The target is tRNA(adenine(34)) deaminase from Halobacteria.

Target sequence: MGSRFLPRAVTDETRSGSDDGTDQETHLRRALDLAREAAANGNTPFGSLLVRDGEVIAESENTTRTEEDITAHPELKLARWAARELDDGDAAATTMYTSTEPCPMCAGAIAISGLGRVVYSVDGETASELAPGDDSTLTSDLLERVGEIEVVGPELEAEGKAVHRENWNDEES

Starting nanobody, numbered sequentially along the chain: QVQLVESGGALVQPGGSLRLSCAASGFTSPILNARWYRQAPGKEREWVAGMRVILGSISYEDSVKGRFTISRDDARNTVYLQMNSLKPEDTAVYYCNVQSSGNYWGQGTQVTVSS

Predicted starting complex, target first:
């Protein structure tokens, strides 16, 4: 059972050239697309990817509901992948782009993995307000306290909020 | 309050050895990752060696494998880089980077290997 339950390595030459500002927005939009795919598959709307030297090296989406695994967050799966597949130098040079600020579980895994940078679209407080459930975790404090990773966000906030609204409003109808 | 102080940089002949030290003080949280970087004139800073403490892993950039050794003294809260068989291309300012409750950098120590 394939790529949707495990991070997918991306090694193809489908990407050529890069633009710093365009590359960040492109990668973050890819995270949002993965979040939409997770929701379409019956999971919660979260997606993430790893980028090194302008190249996407792994992608993941939430599979907590379909795997019946409360830990199957895209950030956690990617942090585990990075710990296994990257040495320290490669991990330090890798950025995670993610649709929503990592929760406390994922923040710890990210810090332990040695990943160097996180860029997110929607902060945890905003995501909690958009979701009818009880997610009150203050994840930005934990990343800075547990794993001093360079953290950038919110970015593309309107687009990220739209992904959450599409998912959670359907559940409230 | 948190400080990283590198020392041990010097002028050495090719084939020589140096031991760099990175003394850490003021930390209230465990060190998660410790790394050495270097920057030669006109070049970008590059990763040299790293220790991921929780994972228990140590890794090196290819050109220094077998010659450089990163280590840590828990009692003194100090990270070391033992550099053997030094080459002129190892000439650079060496920086210590420590990740704990924050991401900290030292000011650097100059290593010069002259042929």
């Amino acid at each position: 059972m394939g790529s949707r339950f495990l991070p997918r390595a991306v090694t193809d030459e489908t990407r050529s050239g890069s633009d710093d500002g365009t590359d960040q927005e492109t990668h973050l939009r890819r995270a949002l697309d993965l979040a939409r795919e997770a929701a379409a598959n019956g999971n919660t709307p979260f997606g993430s990817l790893l980028v090194r030297d302008g190249e996407v090296i792994a992608e993941s989406e939430n599979t907590t509901r379909t795997e019946e695994d409360i830990t199957a967050h895209p950030e956690l799966k990617l942090a585990r992948w990075a710990a296994r597949e990257l040495d320290d130098g490669d991990a330090a040079a890798t950025t995670m782009y993610t649709s929503t600020e990592p929760c406390p579980m994922c923040a710890g895994a990210i810090a332990i993995s040695g990943l160097g940078r996180v860029v997110y679209s929607v902060d945890g407080e905003t995501a909690s307000e958009l979701a009818p459930g009880d997610d009150s975790t203050l994840t930005s404090d934990l990343l800075e306290r547990v794993g001093e990773i360079e953290v950038v966000g919110p970015e593309l906030e309107a687009e990220g909020k739209a992904v959450h609204r599409e998912n959670w409003n359907d559940e409230e109808s | 309050q948190v400080q990283l102080v590198e020392s041990g940089g010097a002028l050495v002949q090719p084939g020589g050895s140096l031991r760099l030290s990175c003394a850490a003080s003021g930390f209230t949280s465990p060190i998660l990752n410790a790394r050495w970087y270097r920057q030669a004139p006109g070049k970008e800073r590059e990763w040299v060696a790293g220790m991921r403490v929780i994972l228990g892993s140590i890794s090196y950039e290819d050109s220094v494998k077998g010659r450089f050794t990163i280590s840590r003294d828990d009692a003194r809260n100090t990270v070391y880089l033992q550099m053997n068989s030094l080459k002129p291309e190892d000439t650079a300012v060496y920086y210590c980077n420590v990740q704990s409750s924050g991401n900290y950098w030292g000011q650097g120590t100059q290593v010069t290997v002259s042929s």

Every structure and every verdict on binding here is computed rather than measured.

## Mutant 1

What does Arg35→Tyr/Leu55→Phe do to the starting nanobody? It ranks lower, so the starting sequence remains the working design.

Arg35, in CDR1, forms a salt bridge with the target's Asp88 and a hydrogen bond to its Gly114 backbone. Leu55, in CDR2, rests against the target's helical residues Ala83 and Ile112. The mutant has no reliably predicted binding arrangement. Tyrosine lacks the charge for the salt bridge, and phenylalanine may fit poorly where leucine sat, so either change could be responsible.

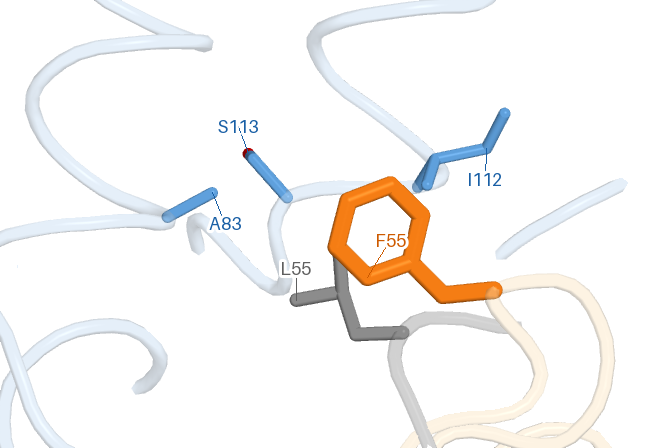
Leu55→Phe near the target's Ala83, Ile112 and Ser113, with the old side chain gray, the new one orange and target residues blue. Dashes in these pictures mark polar contacts in a single prediction; the description keeps to bonds found in a majority of the models.

## Mutant 2

How does Ser59→Asn/Gln99→Arg compare? This pair is predicted to boost binding and becomes the working design.

In CDR2, Asn59 keeps serine's contact with the target's Asp87 and its hydrogen bond to the Asp88 backbone, and now also presses against Asp88. In CDR3, Gln99 lay against the target's Glu148, whereas Arg99 hydrogen-bonds to the backbone of its Leu115. Arginine's reach and positive charge plausibly suit this acidic neighborhood, though the gain belongs to the two changes together.

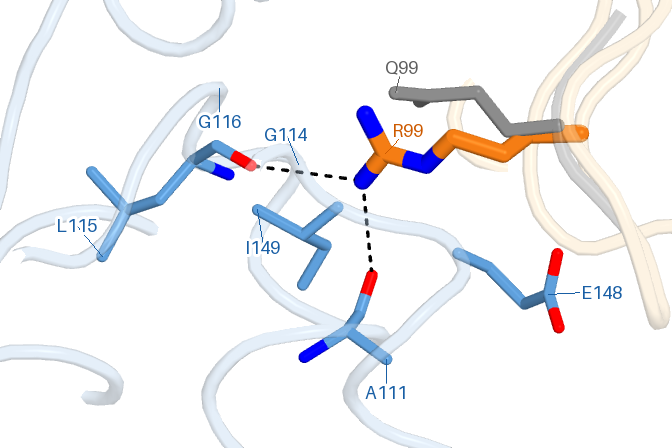
Gln99→Arg among the target's Ala111, Gly114, Leu115, Gly116, Glu148 and Ile149.

## Mutant 3

What follows from Ser29→Gln/Asn103→His? The mutant ranks far below the working design.

Ser29, in CDR1, has no stable contact with the target, and Asn103, in CDR3, only grazes the target's Glu148. Yet the model cannot place the mutant with confidence. Such sparse contacts do not explain so large a loss.

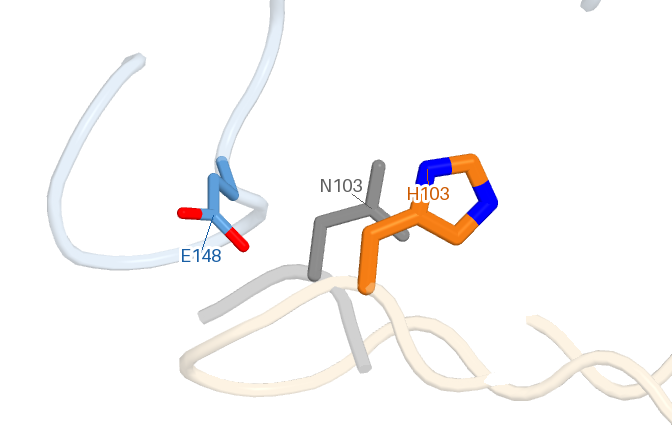
Asn103→His beside the target's Glu148.

## Mutant 4

How does the working design respond to Arg35→Thr/Ser100→Lys? Predicted binding diminishes sharply.

Threonine is short and neutral, so it cannot reproduce Arg35's salt bridge with the target's Asp88. Ser100, in CDR3, only brushes the target's Glu148. A lysine there might seem a good partner for that acid, but no dependable complex emerges. Losing Arg35 is a likely cause, although Lys100 may contribute.

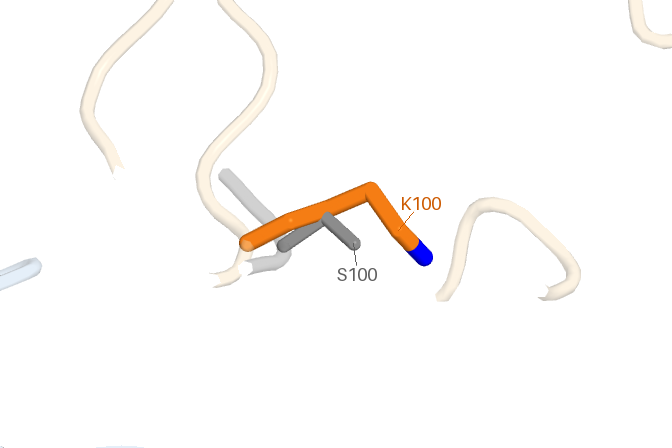
Ser100→Lys laid onto the earlier design's pose, with no target residue close enough to be drawn.

## Mutant 5

Where does Gly50→Tyr/Ser100→Pro rank? It comes out much lower.

Gly50, in CDR2, makes glancing contact with the target's Asp88, as Ser100 does with Glu148. With both changed, the binding arrangement becomes uncertain. A tyrosine ring may crowd a spot that had no side chain, while proline restricts the backbone and could reshape CDR3.

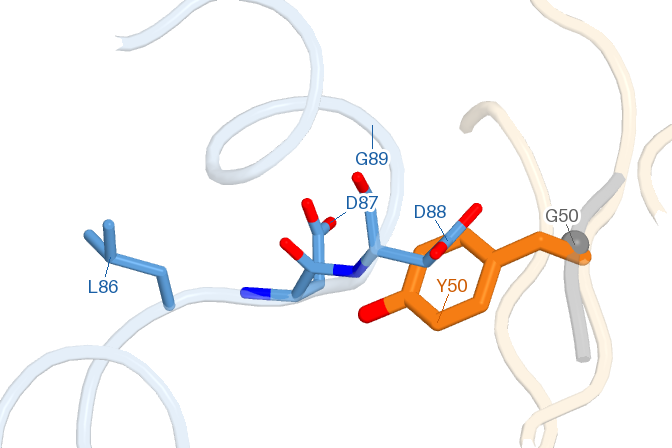
Gly50→Tyr laid onto the earlier design's pose, near the target's Leu86, Asp87, Asp88 and Gly89.

## Mutant 6

What is the effect of Arg35→Asn/Arg52→Phe? These changes are predicted to diminish binding greatly.

Arg52, in CDR2, hydrogen-bonds to the backbone of the target's Leu86 and Ser113 and lies against Asp88, the partner of Arg35. Phenylalanine's side chain cannot donate hydrogen bonds, and asparagine is short and uncharged. Stripping both positive charges from around Asp88 probably explains why the model finds no convincing fit.

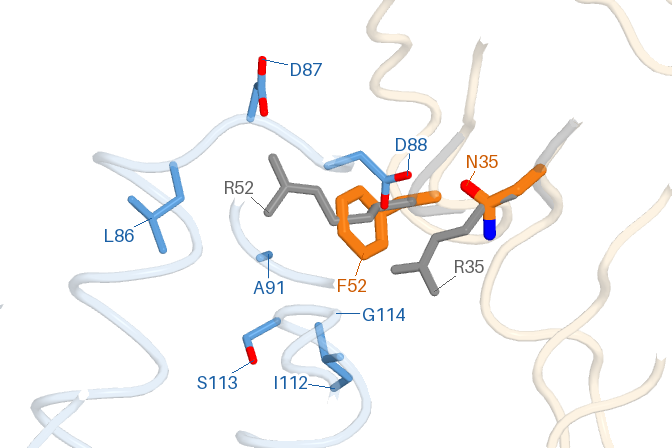
Arg52→Phe and Arg35→Asn laid onto the earlier design's pose, by the target's Leu86, Asp87, Asp88, Ala91 and Ile112 to Gly114.

## Mutant 7

What happens with Ile54→Asp/Arg99→Ile? The ranking drops steeply.

Ile54, in CDR2, makes a hydrophobic contact with the target's Ile112, and Arg99 bonds to the target's Leu115 backbone. The mutant puts a charge at the greasy contact and a hydrocarbon at the polar one. Either mismatch could account for its lack of a trustworthy position on the target.

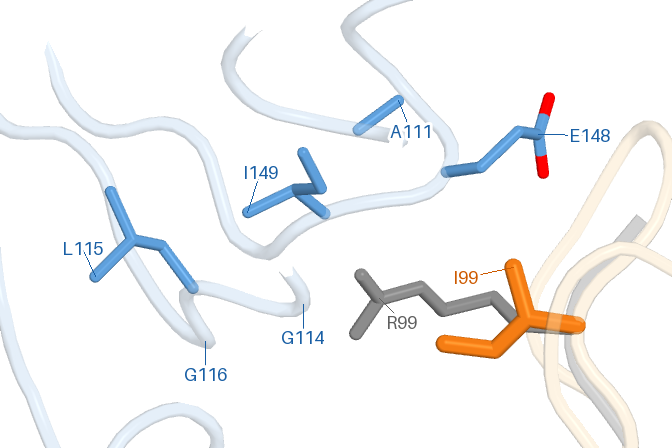
Arg99→Ile laid onto the earlier design's pose, near the target's Ala111, Gly114 to Gly116, Glu148 and Ile149.

## Mutant 8

How does Leu55→Trp/Gly102→Ala fare? It ranks far lower, and the working design stands.

Leu55 fits against the target's Ala83 and Ile112, while Gly102, in CDR3, scarcely reaches its Glu148. The mutant's placement is unreliable. Tryptophan, like phenylalanine earlier, may be too bulky for leucine's place. Neither ring is tested alone, however, and alanine could also restrict a bend that glycine allows.

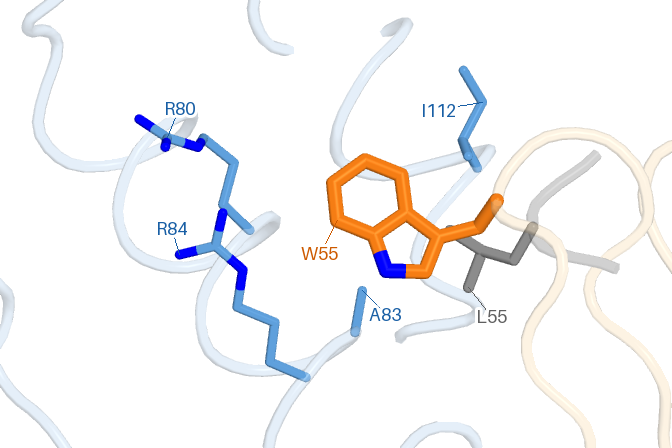
Leu55→Trp near the target's Arg80, Ala83, Arg84 and Ile112.

## Mutant 9

What does Ser29→Tyr/Arg52→Lys bring? The prediction is for greatly diminished binding.

Ser29 has no lasting target contact to lose, so suspicion falls on position 52. Lysine keeps the charge but lacks arginine's broad, flat guanidinium group, which can bridge the backbone of the target's Leu86 and Ser113. That may be why no well-defined complex appears, though an effect of Tyr29 cannot be excluded.

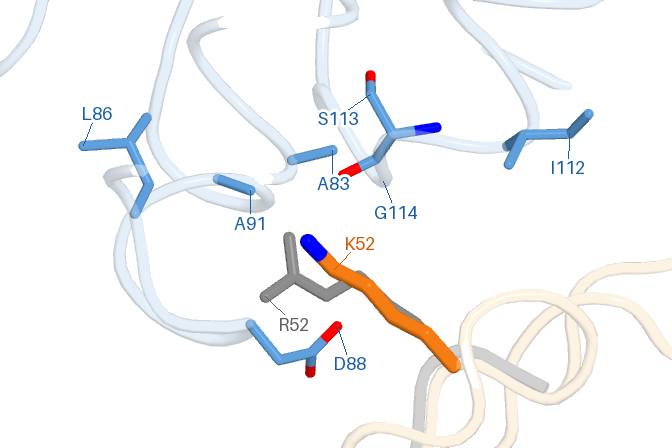
Arg52→Lys laid onto the earlier design's pose, among the target's Ala83, Leu86, Asp88, Ala91 and Ile112 to Gly114.

## Mutant 10

What comes of Gly50→Arg/Arg52→Tyr? This mutant ranks much lower than the working design.

An arginine is still present in CDR2, now at a position that only skimmed the target's Asp88, but the model cannot settle on a binding arrangement. Arg50 may be too large for glycine's place, and Tyr52 is unlikely to reproduce the bonds to the target's Leu86 and Ser113. Where the charge sits appears to matter.

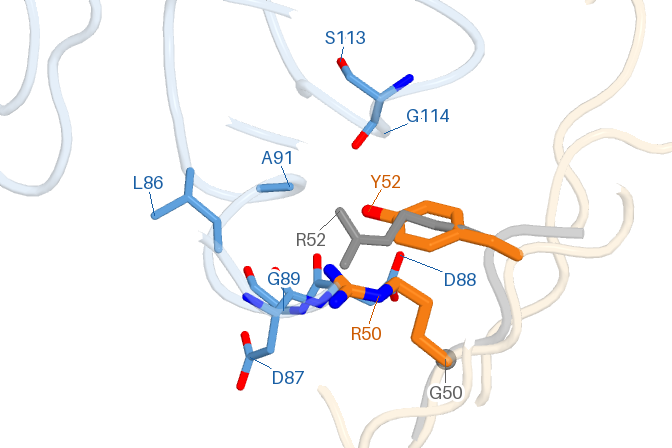
Arg52→Tyr and Gly50→Arg laid onto the earlier design's pose, by the target's Leu86 to Gly89, Ala91, Ser113 and Gly114.

## Mutant 11

How does Arg35→Asn/Arg99→Lys affect predicted binding? It diminishes it markedly.

Asn35 cannot form a salt bridge with the target's Asp88, and Lys99, though still positive, may not match arginine's bond to the target's Leu115 backbone. The complex is again poorly defined. Since the other mutants lacking Arg35 also rank lower, this result says little about lysine at 99 by itself.

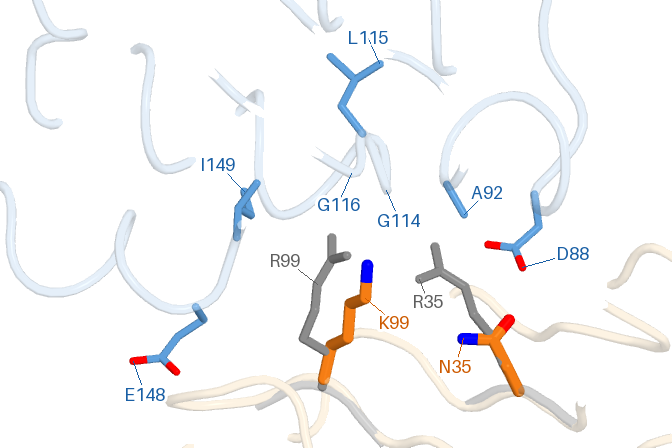
Arg99→Lys and Arg35→Asn laid onto the earlier design's pose, near the target's Asp88, Ala92, Gly114 to Gly116, Glu148 and Ile149.

## Mutant 12

Where does Asn33→Gln/Ser100→Thr land? It ranks higher, and both changes join Asn59 and Arg99 in the working design.

Asn33, in CDR1, hydrogen-bonded to the target's Ala111 backbone in the starting nanobody, but since mutant 2 it has only grazed Asp88, Ala111 and Gly114. Glutamine, one carbon longer, restores that bond and settles against Gly114. Thr100 trades a faint contact with the target's Glu148 for one with Gly147. Glutamine's reach is the more visible explanation, but threonine may help too.

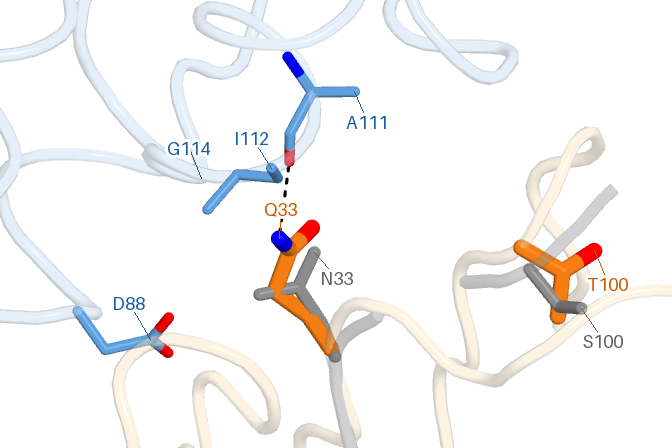
Asn33→Gln and Ser100→Thr, with the target's Asp88, Ala111, Ile112 and Gly114.

## Mutant 13

What does Asn97→Arg/Asn103→Ser do? It is predicted to diminish binding substantially.

Asn97, in CDR3, has no persistent target contact, while Asn103 now lies against the target's Glu148. The mutant cannot be positioned with any certainty. The shorter serine may give up that contact, or the long arginine may be hard to accommodate in this sequence; the pair does not distinguish these possibilities.

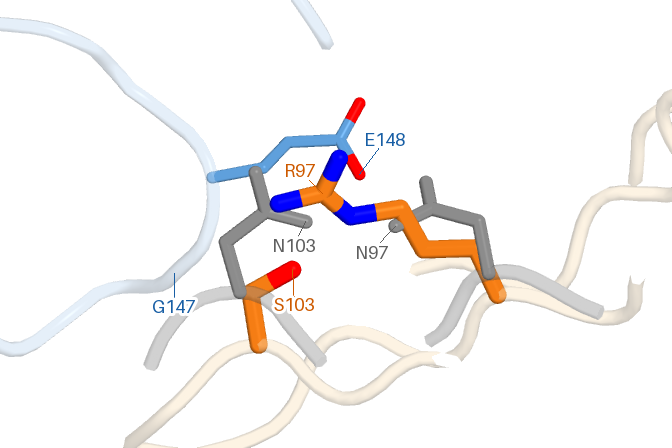
Asn103→Ser and Asn97→Arg near the target's Gly147 and Glu148.

## Mutant 14

How does Thr100→Ser/Asn103→Ser compare with the working design? It ranks far lower.

Here the model does place the nanobody. Ser103 only brushes the target's Glu148, where asparagine sat firmly, and Ser100 makes faint contact with the target's Val146 and Glu148 instead of Gly147. Smaller side chains seem to loosen CDR3's hold on this stretch, although the shifts are modest for so large a drop.

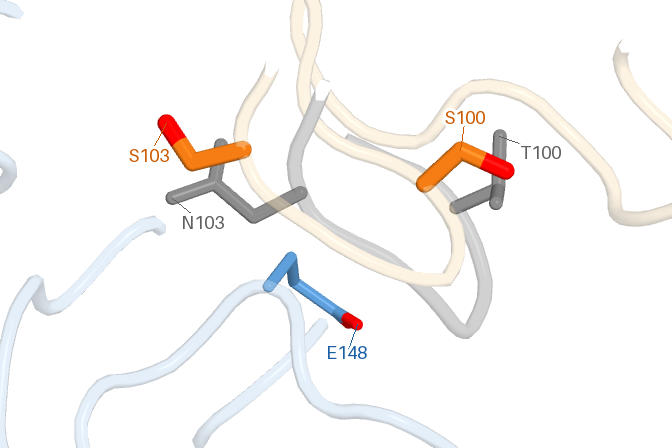
Thr100→Ser and Asn103→Ser beside the target's Glu148.

## Mutant 15

What results from Asn97→Arg/Thr100→Ser? Predicted binding is much diminished, and no credible complex emerges.

Asn97 has no regular partner and Thr100 only skims the target's Gly147, so direct contacts explain little. This mutant shares Ser100 with the previous one, which hints that threonine's branched side chain helps shape CDR3. Arg97 could also be involved.

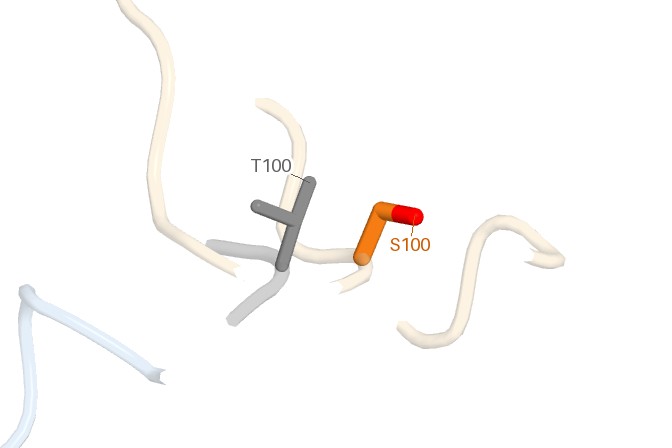
Thr100→Ser, with no target residue close enough to be drawn.

## Mutant 16

How does Gln33→Val/Arg52→Lys turn out? It falls far down the ranking, with its position on the target unresolved.

Valine cannot make Gln33's side-chain hydrogen bond to the target's Ala111 backbone. Arg52 by now forms a salt bridge with the target's Asp88, besides bonding to the Leu86 and Ser113 backbone. Lys52 also appeared in mutant 9 with a different partner, which strengthens the inference that charge alone cannot replace arginine here.

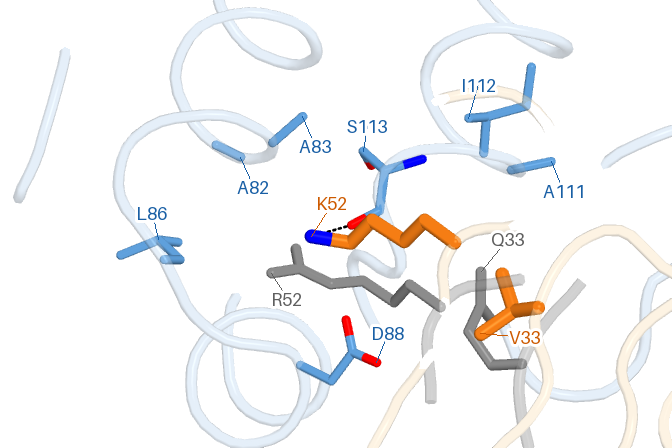
Arg52→Lys and Gln33→Val among the target's Ala82, Ala83, Leu86, Asp88 and Ala111 to Ser113.

## Mutant 17

What is the outcome of Gln33→Ile/Asn97→Arg? The pair is predicted to boost binding strongly and becomes the working design.

Ile33 gives up the hydrogen bond to the target's Ala111 and only lightly touches it, along with Asp88, Ile112, Gly114 and Glu148. Arg97 lies against the target's Glu148, where asparagine had no steady partner. Unchanged binder residues gain as well: Arg35 adds a salt bridge with Glu148, and Arg99 now rests against Ala111 and hydrogen-bonds to its backbone.

The bond to Ala111 thus passes from position 33 to 99, suggesting that isoleucine lets the arginines rearrange. Arg97 also appeared in mutants 13 and 15, which ranked far lower, so its value may depend on having Ile33 or on keeping Thr100 and Asn103. Neither change can be credited alone.

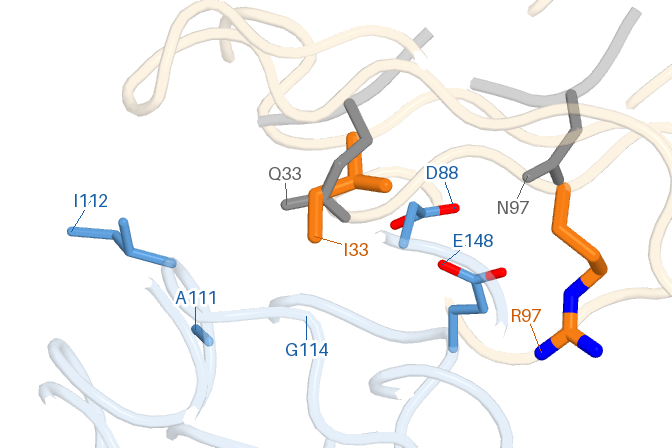
Gln33→Ile and Asn97→Arg with the target's Asp88, Ala111, Ile112, Gly114 and Glu148.

## What the target wants

Mutant 17 is the best design overall. It carries Asn33→Ile/Ser59→Asn/Asn97→Arg/Gln99→Arg/Ser100→Thr, ranks far above the starting nanobody and has a confidently modelled interface.

Final sequence: QVQLVESGGALVQPGGSLRLSCAASGFTSPILIARWYRQAPGKEREWVAGMRVILGSINYEDSVKGRFTISRDDARNTVYLQMNSLKPEDTAVYYCRVRTSGNYWGQGTQVTVSS

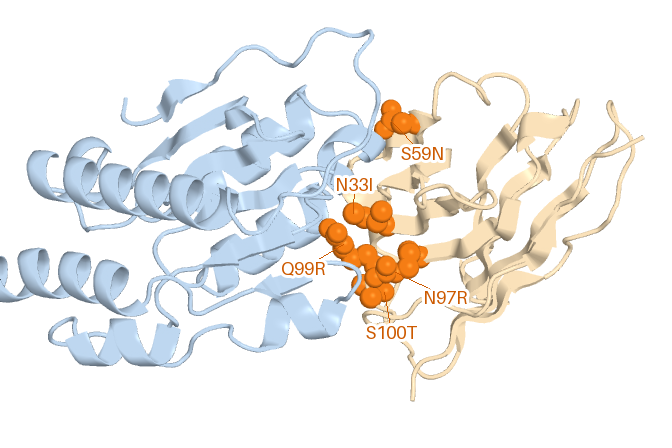
The whole final complex, with the target pale blue, the binder pale orange and the side chains that differ from the start as orange spheres.

The predictions favor arginines that serve both the target's acids and its exposed backbone. The binder's Arg35 bridges Asp88 and Glu148, and its Arg52 pairs with Asp88 while bonding to the Leu86 and Ser113 backbone. Arg99 pairs with Glu148 and bonds to the backbone of Ala111, Leu115, Gly147 and Glu148. Arg97 is favored only in the company of Ile33, Thr100 and Asn103.

Around this core, the predictions favor aliphatic side chains at 54 and 55, facing the target's Ile112 and Ala83. The framework's Trp47, never varied, and Asn59 supply further hydrogen bonds to the target's Asp88. In CDR3, Thr100 bonds backbone to backbone with the target's Val146, and Asn103 bonds to the backbone of its Glu148 and Ile149.

The predictions disfavor replacing Arg35 or Arg52, even with lysine at 52. They also argue against large side chains at 50, aromatic rings at 55, an acid at 54, and shrinking 100 or 103 to serine. Every change was made in a pair, so these preferences remain inferences, best supported where different mutants agree.